# Mutating a nanobody against a Chitinophaga AraC family transcriptional regulator

Target, the regulator or possibly one domain of it: MKIIKHTFEAAIPTVYVEAASFPEGIRPAFDELCGGLKMQGRTLYGVTERMNGKWVYRACATDLGDNPQLPRYNIPAGKYLAYVLPDWEKHMPMIGQYFEWLLEHPDAKADTIALEYYKTMDEVWLMVQHK

Starting nanobody, numbered sequentially along the chain: QVQLQESGGGLVQAGGSLRLSCAASGRTFYVAAMGWFRQAPGKEREFVATIKLARGRTYYTDSVKGRFTISRDNAKNTVYLQMNSLKPDDTAVYYCAAAFFLTVNMRDPSEVDYWGQGTQVTVSS

The predicted pose of the binder on its target:
């Protein structure tokens, strides 16, 4: 599998549920997010950061302007390095190693977020910010 | 949760060898580094060795360089610590450790996300 480059021309507005714990709280966060939204027209994202020694994970969905009761997070615009993974459920046991491979790339930004872009029902793009 | 199970500890004479194993099970999805720390009686837990799982890069504390080798078996989700030329100063409880992918430096115990239960290594003179 190859690392590719991908550019988001503008920031991606999302609404999110923050996971109660990392990584165990991730699935419940997506369950809560999706249970509270009409999912037609929305894309799902996972955003991981390490903030002040703590793991922060946001289960995100495209903000369509119809749910003011959820907090908002804008996925940064710009160039990203990505792994494209078909059949994403089969690759989940290796997700940390795929991200570490991206982070070792010389063009990876030092303070990057780690982005899971659920492109289709079967395909995820694992992404880190380019310098 | 990730569960780390160590094996291979025991009693050995100075100059001898032991091989520790650590099997990871459970939700290892975001784990990107595994390694070993040790704690002697009355001392703080200290870094011994780490391996980054993506490319197999290894790092060692100075006192074990050339004597200890960390390695992995991807098929078994297991890491090993081969300990040669053992000295009485190597006597400690050895802990397997795992860290998630955004961890910059798995040399500090505060950077470890999961710990094993520990296995005793005793080196007699």
């Amino acid at each position: 599998m190859k690392i590719i480059k991908h550019t988001f021309e503008a920031a991606i507005p999302t609404v999110y549920v923050e996971a109660a714990s990392f990584p165990e709280g991730i699935r419940p966060a997506f369950d809560e997010l999706c249970g509270g939204l009409k999912m037609q027209g929305r894309t799902l994202y996972g955003v991981t950061e390490r903030m002040n020694g703590k793991w922060v994970y946001r289960a995100c969905a495209t903000d369509l302007g119809d749910n003011p009761q959820l907090p908002r997070y804008n996925i940064p615009a710009g160039k990203y390095l990505a792994y494209v993974l078909p059949d994403w459920e089969k690759h989940m046991p290796m997700i940390g190693q795929y991200f570490e491979w991206l982070l070792e790339h010389p063009d990876a930004k030092a303070d990057t977020i780690a982005l899971e872009y659920y492109k289709t029902m079967d395909e995820v793009w694992l992404m880190v910010q380019h310098k | 949760q990730v569960q780390l199970q160590e094996s291979g500890g025991g009693l050995v004479q100075a100059g001898g060898s032991l091989r520790l194993s650590c099997a990871a099970s459970g939700r290892t999805f975001y784990v990107a580094a595994m390694g070993w720390f040790r704690q002697a009686p009355g001392k703080e837990r200290e870094f011994v060795a780490t391996i980054k799982l993506a490319r197999g890069r290894t790092y060692y504390t100075d006192s074990v360089k050339g004597r200890f080798t960390i390695s992995r078996d991807n098929a078994k989700n297991t890491v090993y610590l081969q300990m040669n030329s053992l000295k009485p100063d190597d006597t400690a409880v050895y802990y397997c450790a795992a860290a998630f992918f955004l961890t910059v430096n798995m040399r500090d115990p505060s950077e470890v996300d999961y710990w094993g239960q520990g296995t005793q290594v005793t080196v007699s003179s």

All structures and outcomes were computed, not measured by experiment.

## 1. D113L/Y114N

For the D113L/Y114N variant, the predicted strength of binding shrank sharply. In the binder's CDR3, D113 had hydrogen-bonded to target W55, while Y114 only grazed target P23 and E24. The variant could not be placed reliably, so its contacts were unknown. Leucine cannot make aspartate's hydrogen bond, a plausible cause, but the two mutations were not separated.

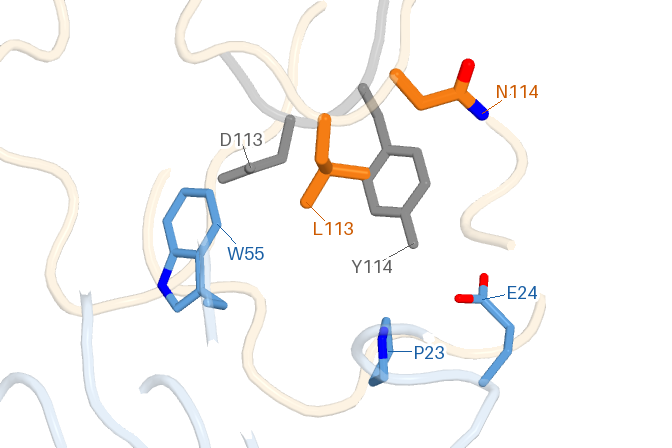
D113L/Y114N, with old side chains in gray, new ones in orange, and target P23, E24 and W55 in blue. Dashes in these pictures mark polar contacts in a single prediction; the description keeps to bonds found in a majority of the models.

## 2. R27P/F29Y/A99F

Variant R27P/F29Y/A99F was predicted to be affinity-enhancing and became the parent sequence. In CDR1, Y29 behaved like F29, resting against target M92 and P93 and forming backbone hydrogen bonds with I95 and G96. Binder positions 27 and 99 made no lasting target contact before or after, and binder A54 lost contact with target E100. The contacts did not explain the gain.

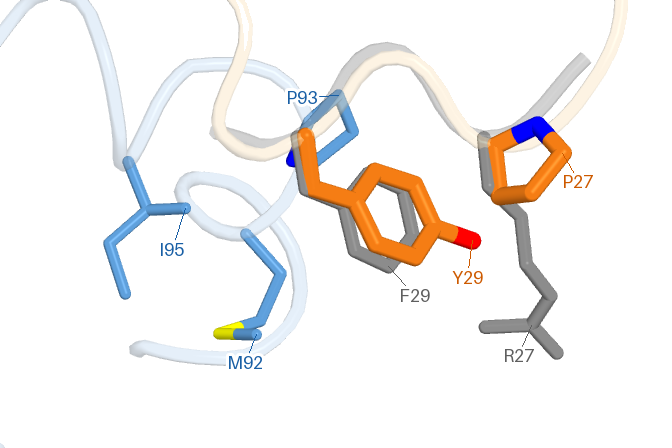
F29Y and R27P with target M92, P93 and I95.

## 3. Y29F/K52R

Incorporating Y29F/K52R was predicted to reduce affinity, and both mutations were dropped. In CDR2, R52 kept lysine's packing against target E100 and added a salt bridge to it. Binder F29 still met target M92 and P93 but lost the backbone hydrogen bond to I95, which may have outweighed the new charge pair.

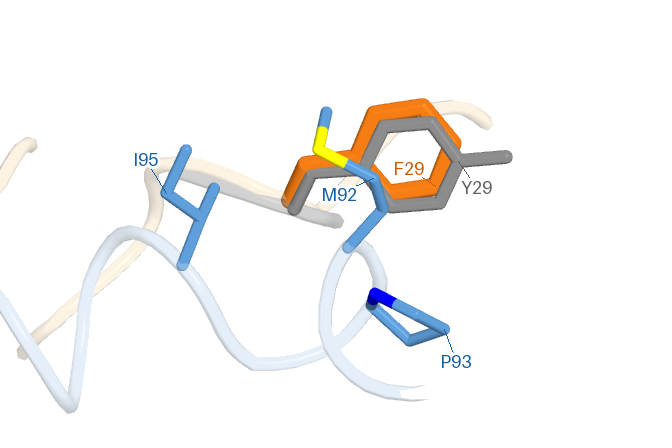
Y29F with target M92, P93 and I95.

## 4. L53Y

With L53Y in place, modelled binding was weaker than for the parent sequence, which was retained. Leucine and tyrosine both leaned on target Q97 from CDR2, so the larger ring found no new partner. Neighbouring binder A54 shifted from target Q97 to E100 and W101, perhaps a less favorable seating of the loop in this background.

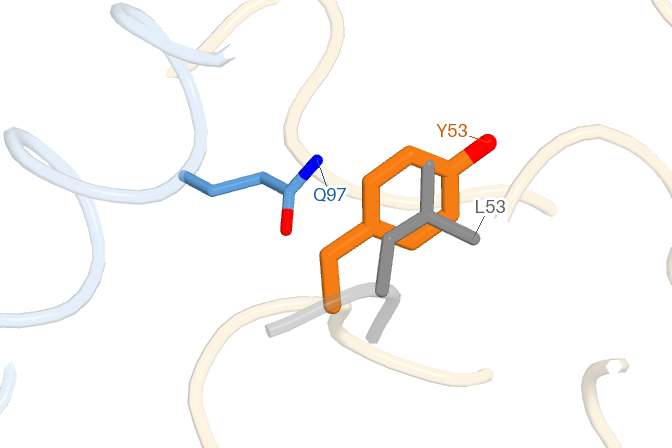
L53Y with target Q97.

## 5. Y30F

For the Y30F variant, computed binding strength fell steeply, so tyrosine stayed. Both CDR1 rings nestled against target F22, P23, I26 and I95, but phenylalanine lacked the hydroxyl that hydrogen-bonded to target E116. Binder Y29 also lost its backbone bond to target I95. The hydroxyl therefore appeared to anchor the loop, satisfying a carboxylate beside a hydrophobic patch.

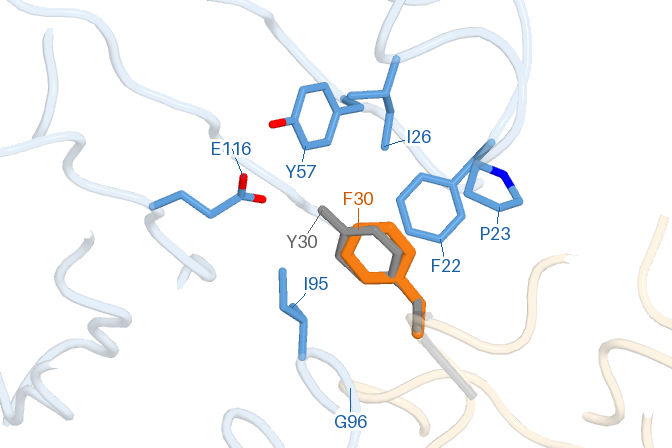
Y30F with target F22, P23, I26, I95 and E116.

## 6. Y29R/R55K

Variant Y29R/R55K was predicted to be affinity-lowering and was set aside. Binder R29 preserved tyrosine's packing and backbone bonds. In CDR2, K55 still lay against target W101 but lost arginine's salt bridge to target E104. The shorter reach of lysine was a plausible cause, although an effect from position 29 could not be excluded.

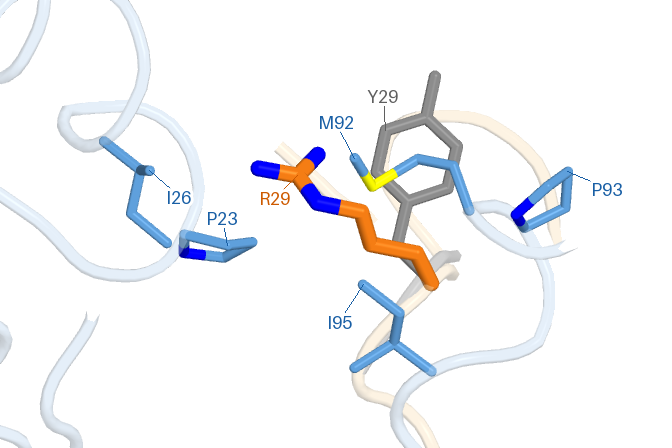
Y29R with target P23, I26, M92, P93 and I95.

## 7. F100I

Incorporating F100I reduced predicted affinity, and the parent sequence stood. In CDR3, F100 had touched target F22, P23 and W55, whereas isoleucine reached only F22 and W55. Binder P27 gained contact with target P23 and E24, but binder E111 lost its salt bridge to target R50. The branched side chain may have unsettled CDR3.

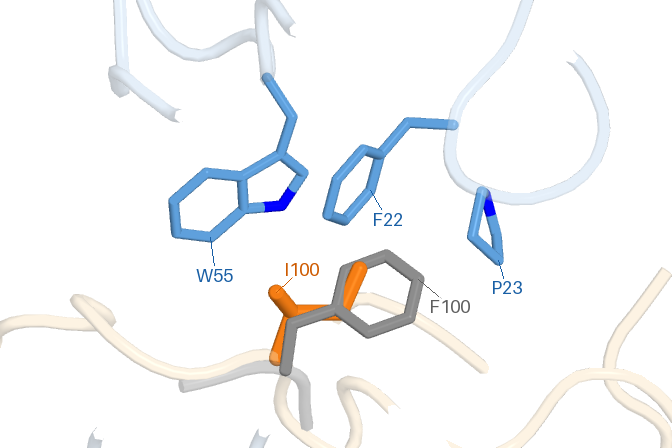
F100I with target F22, P23 and W55.

## 8. V31L

With V31L in place, predicted binding was about the same as for the parent sequence, so valine stayed. Either CDR1 side chain only brushed target G96 and Q97. New contacts from binder P27 to target P23 and E24, and a hydrogen bond from binder N74 to target Q97, brought no evident benefit.

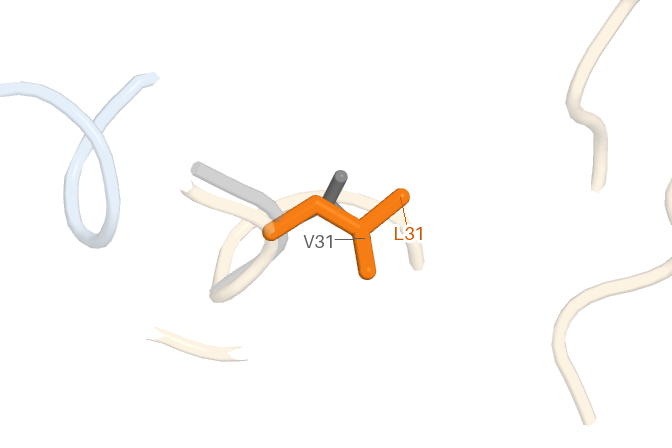
V31L, with no target residue near enough to be drawn.

## 9. F100N

For the F100N variant, the predicted strength of binding grew, and the mutation joined the parent sequence. Like isoleucine, asparagine kept target F22 and W55 and gave up P23, while binder P27 settled against target P23 and E24. This time, however, the salt bridge from binder E111 survived, and framework N74 gained a hydrogen bond to target Q97. A small polar residue may have suited the loop better, though its own contacts did not explain the difference.

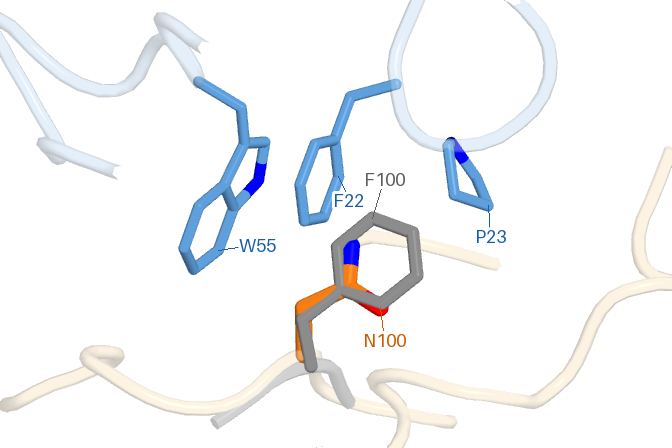
F100N with target F22, P23 and W55.

## 10. R57T/T103R

Variant R57T/T103R was computed to be affinity-preserving and was not adopted. Binder position 57 had no persistent target contact in either form. In CDR3, R103 exchanged threonine's contact with target R50 for packing against target L103 and A110 and a hydrogen bond to the A110 backbone. Target Q97 switched hydrogen-bond partners, from binder N74 to the A54 backbone. These trades seemed to cancel.

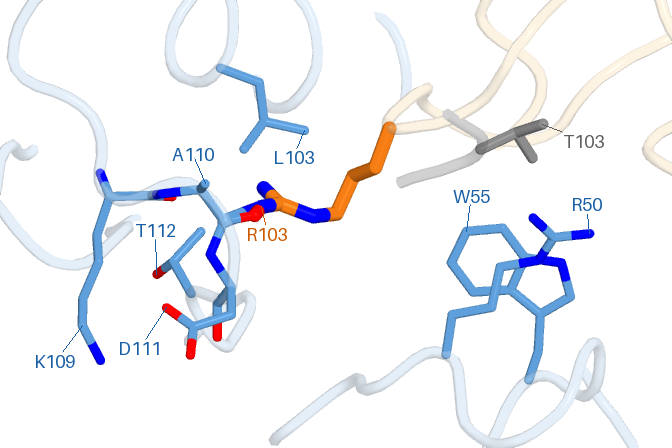
T103R with target R50, W55, L103 and A110.

## 11. P27R/N100F/M106Y

Incorporating P27R/N100F/M106Y lowered predicted affinity, leaving the parent sequence unchanged. Binder R27 only skimmed target P23 and E24, where proline had packed. Binder F100 regained target P23, and Y106 hydrogen-bonded to target E100, where methionine had made no stable contact. Undoing F100N and loosening position 27 probably cost more than this bond supplied, but the effects were not isolated.

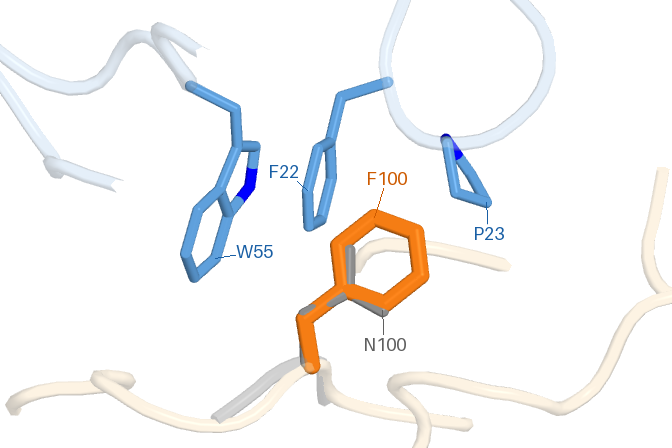
N100F with target F22, P23 and W55.

## 12. L53Y/A54M/L102H

With L53Y/A54M/L102H in place, modelled binding roughly matched that of the parent sequence, which was kept. Binder Y53 stayed on target Q97, and M54 extended alanine's reach from Q97 to Y98 and W101. In CDR3, H102 kept target W55 and gained a backbone hydrogen bond to E100, but lost leucine's packing with T48, E49 and L103. Since L53Y alone had been unfavorable earlier, the other mutations may have compensated.

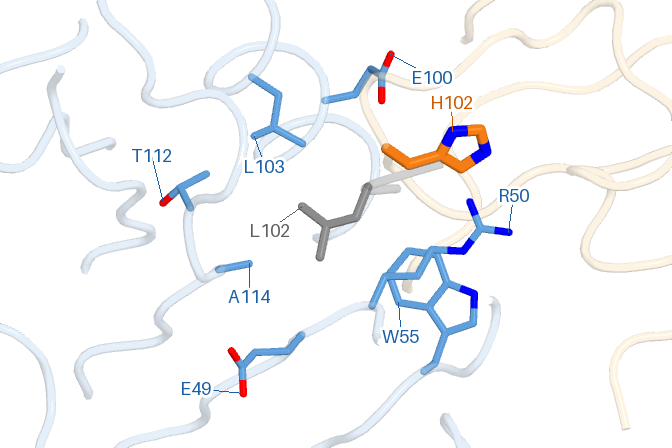
L102H with target E49, W55, E100 and L103.

## 13. P27S/Y29D

For the P27S/Y29D variant, computed binding strength increased, and both mutations entered the parent sequence. Binder S27 retained proline's packing against target P23 and E24 and added a hydrogen bond to E24, which proline cannot donate. Binder D29 kept target P93 and the backbone bonds to I95 and G96, and regained M92. Binder F101 also picked up target F22. The new hydrogen bond plausibly helped, but neither mutation was tested alone.

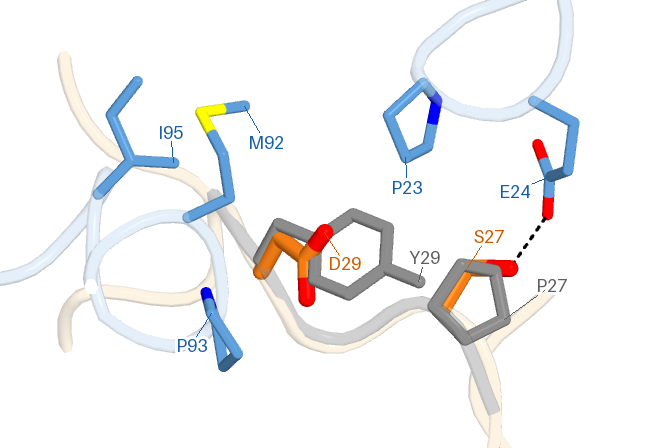
Y29D and P27S with target P23, E24, M92, P93 and I95.

## 14. V31F/L53Y

Variant V31F/L53Y was predicted to be affinity-preserving and was not carried forward. Binder F31, like valine, scarcely reached target G96 and Q97, and Y53 kept leucine's contact with Q97. Binder A54 again moved to target E100 and W101, while binder K52 lost its packing against E100. The contacts did not show why L53Y was tolerated here.

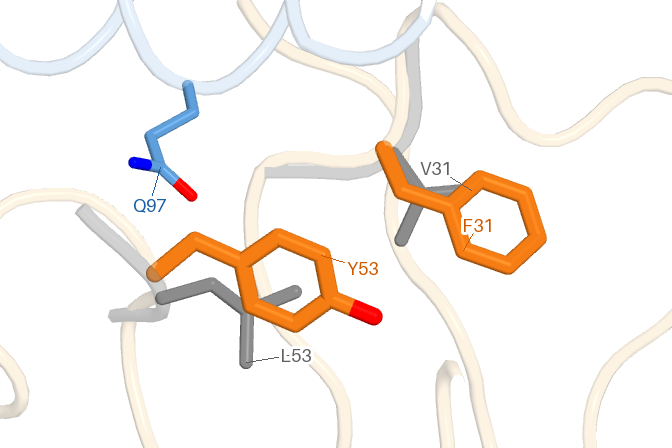
L53Y and V31F with target Q97.

## 15. Y30W/K52R

Incorporating Y30W/K52R was predicted to reduce affinity, and neither mutation was kept. Binder W30 added target Y57 and F99 to tyrosine's contacts but lost the hydrogen bond to E116. Binder R52 maintained the salt bridges to target E100 and E104 without lysine's packing against E100. Together with Y30F, this suggested that extra hydrophobic contact could not replace the hydroxyl, although K52R may have contributed.

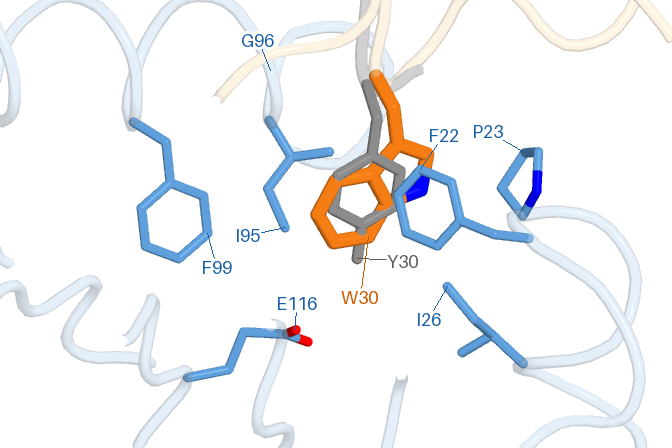
Y30W with target F22, P23, I26, I95, F99 and E116.

## Final design

The best design was the variant from trial 13, carrying R27S/F29D/A99F/F100N relative to the start. It was predicted to bind far better than the starting nanobody, with a confidently modelled interface.

Final sequence: QVQLQESGGGLVQAGGSLRLSCAASGSTDYVAAMGWFRQAPGKEREFVATIKLARGRTYYTDSVKGRFTISRDNAKNTVYLQMNSLKPDDTAVYYCAAFNFLTVNMRDPSEVDYWGQGTQVTVSS

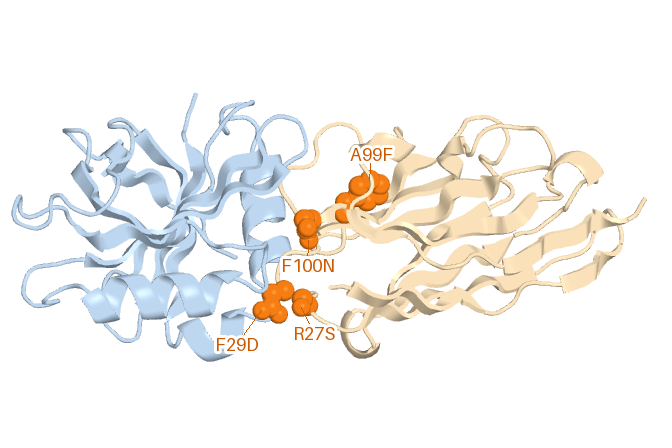
The final complex, with the target in pale blue, the binder in pale orange and side chains that differ from the start as orange spheres.

## What this target wants from a binder

In CDR1, the predictions most clearly favored tyrosine at 30, with its ring against target F22, P23, I26 and I95 and its hydroxyl on E116. They also favored serine at 27, bonded to target E24, paired with aspartate at 29, whose backbone met target I95 and G96.

In CDR2, they favored keeping the basic K52 and R55 opposite target E100 and E104, and leucine at 53 against target Q97. In CDR3, they preferred a small polar asparagine at 100. The best model also retained hydrophobic F101 and L102 around target T48 and W55, with acidic E111 and D113 engaging target R50 and W55, respectively.

The predictions argued against removing the Y30 hydroxyl, replacing D113 and Y114 together, or placing isoleucine at 100. K52R and R55K appeared only in variants predicted to be weaker, though never alone, and extra bulk at binder positions 31 and 53 brought no predicted gain.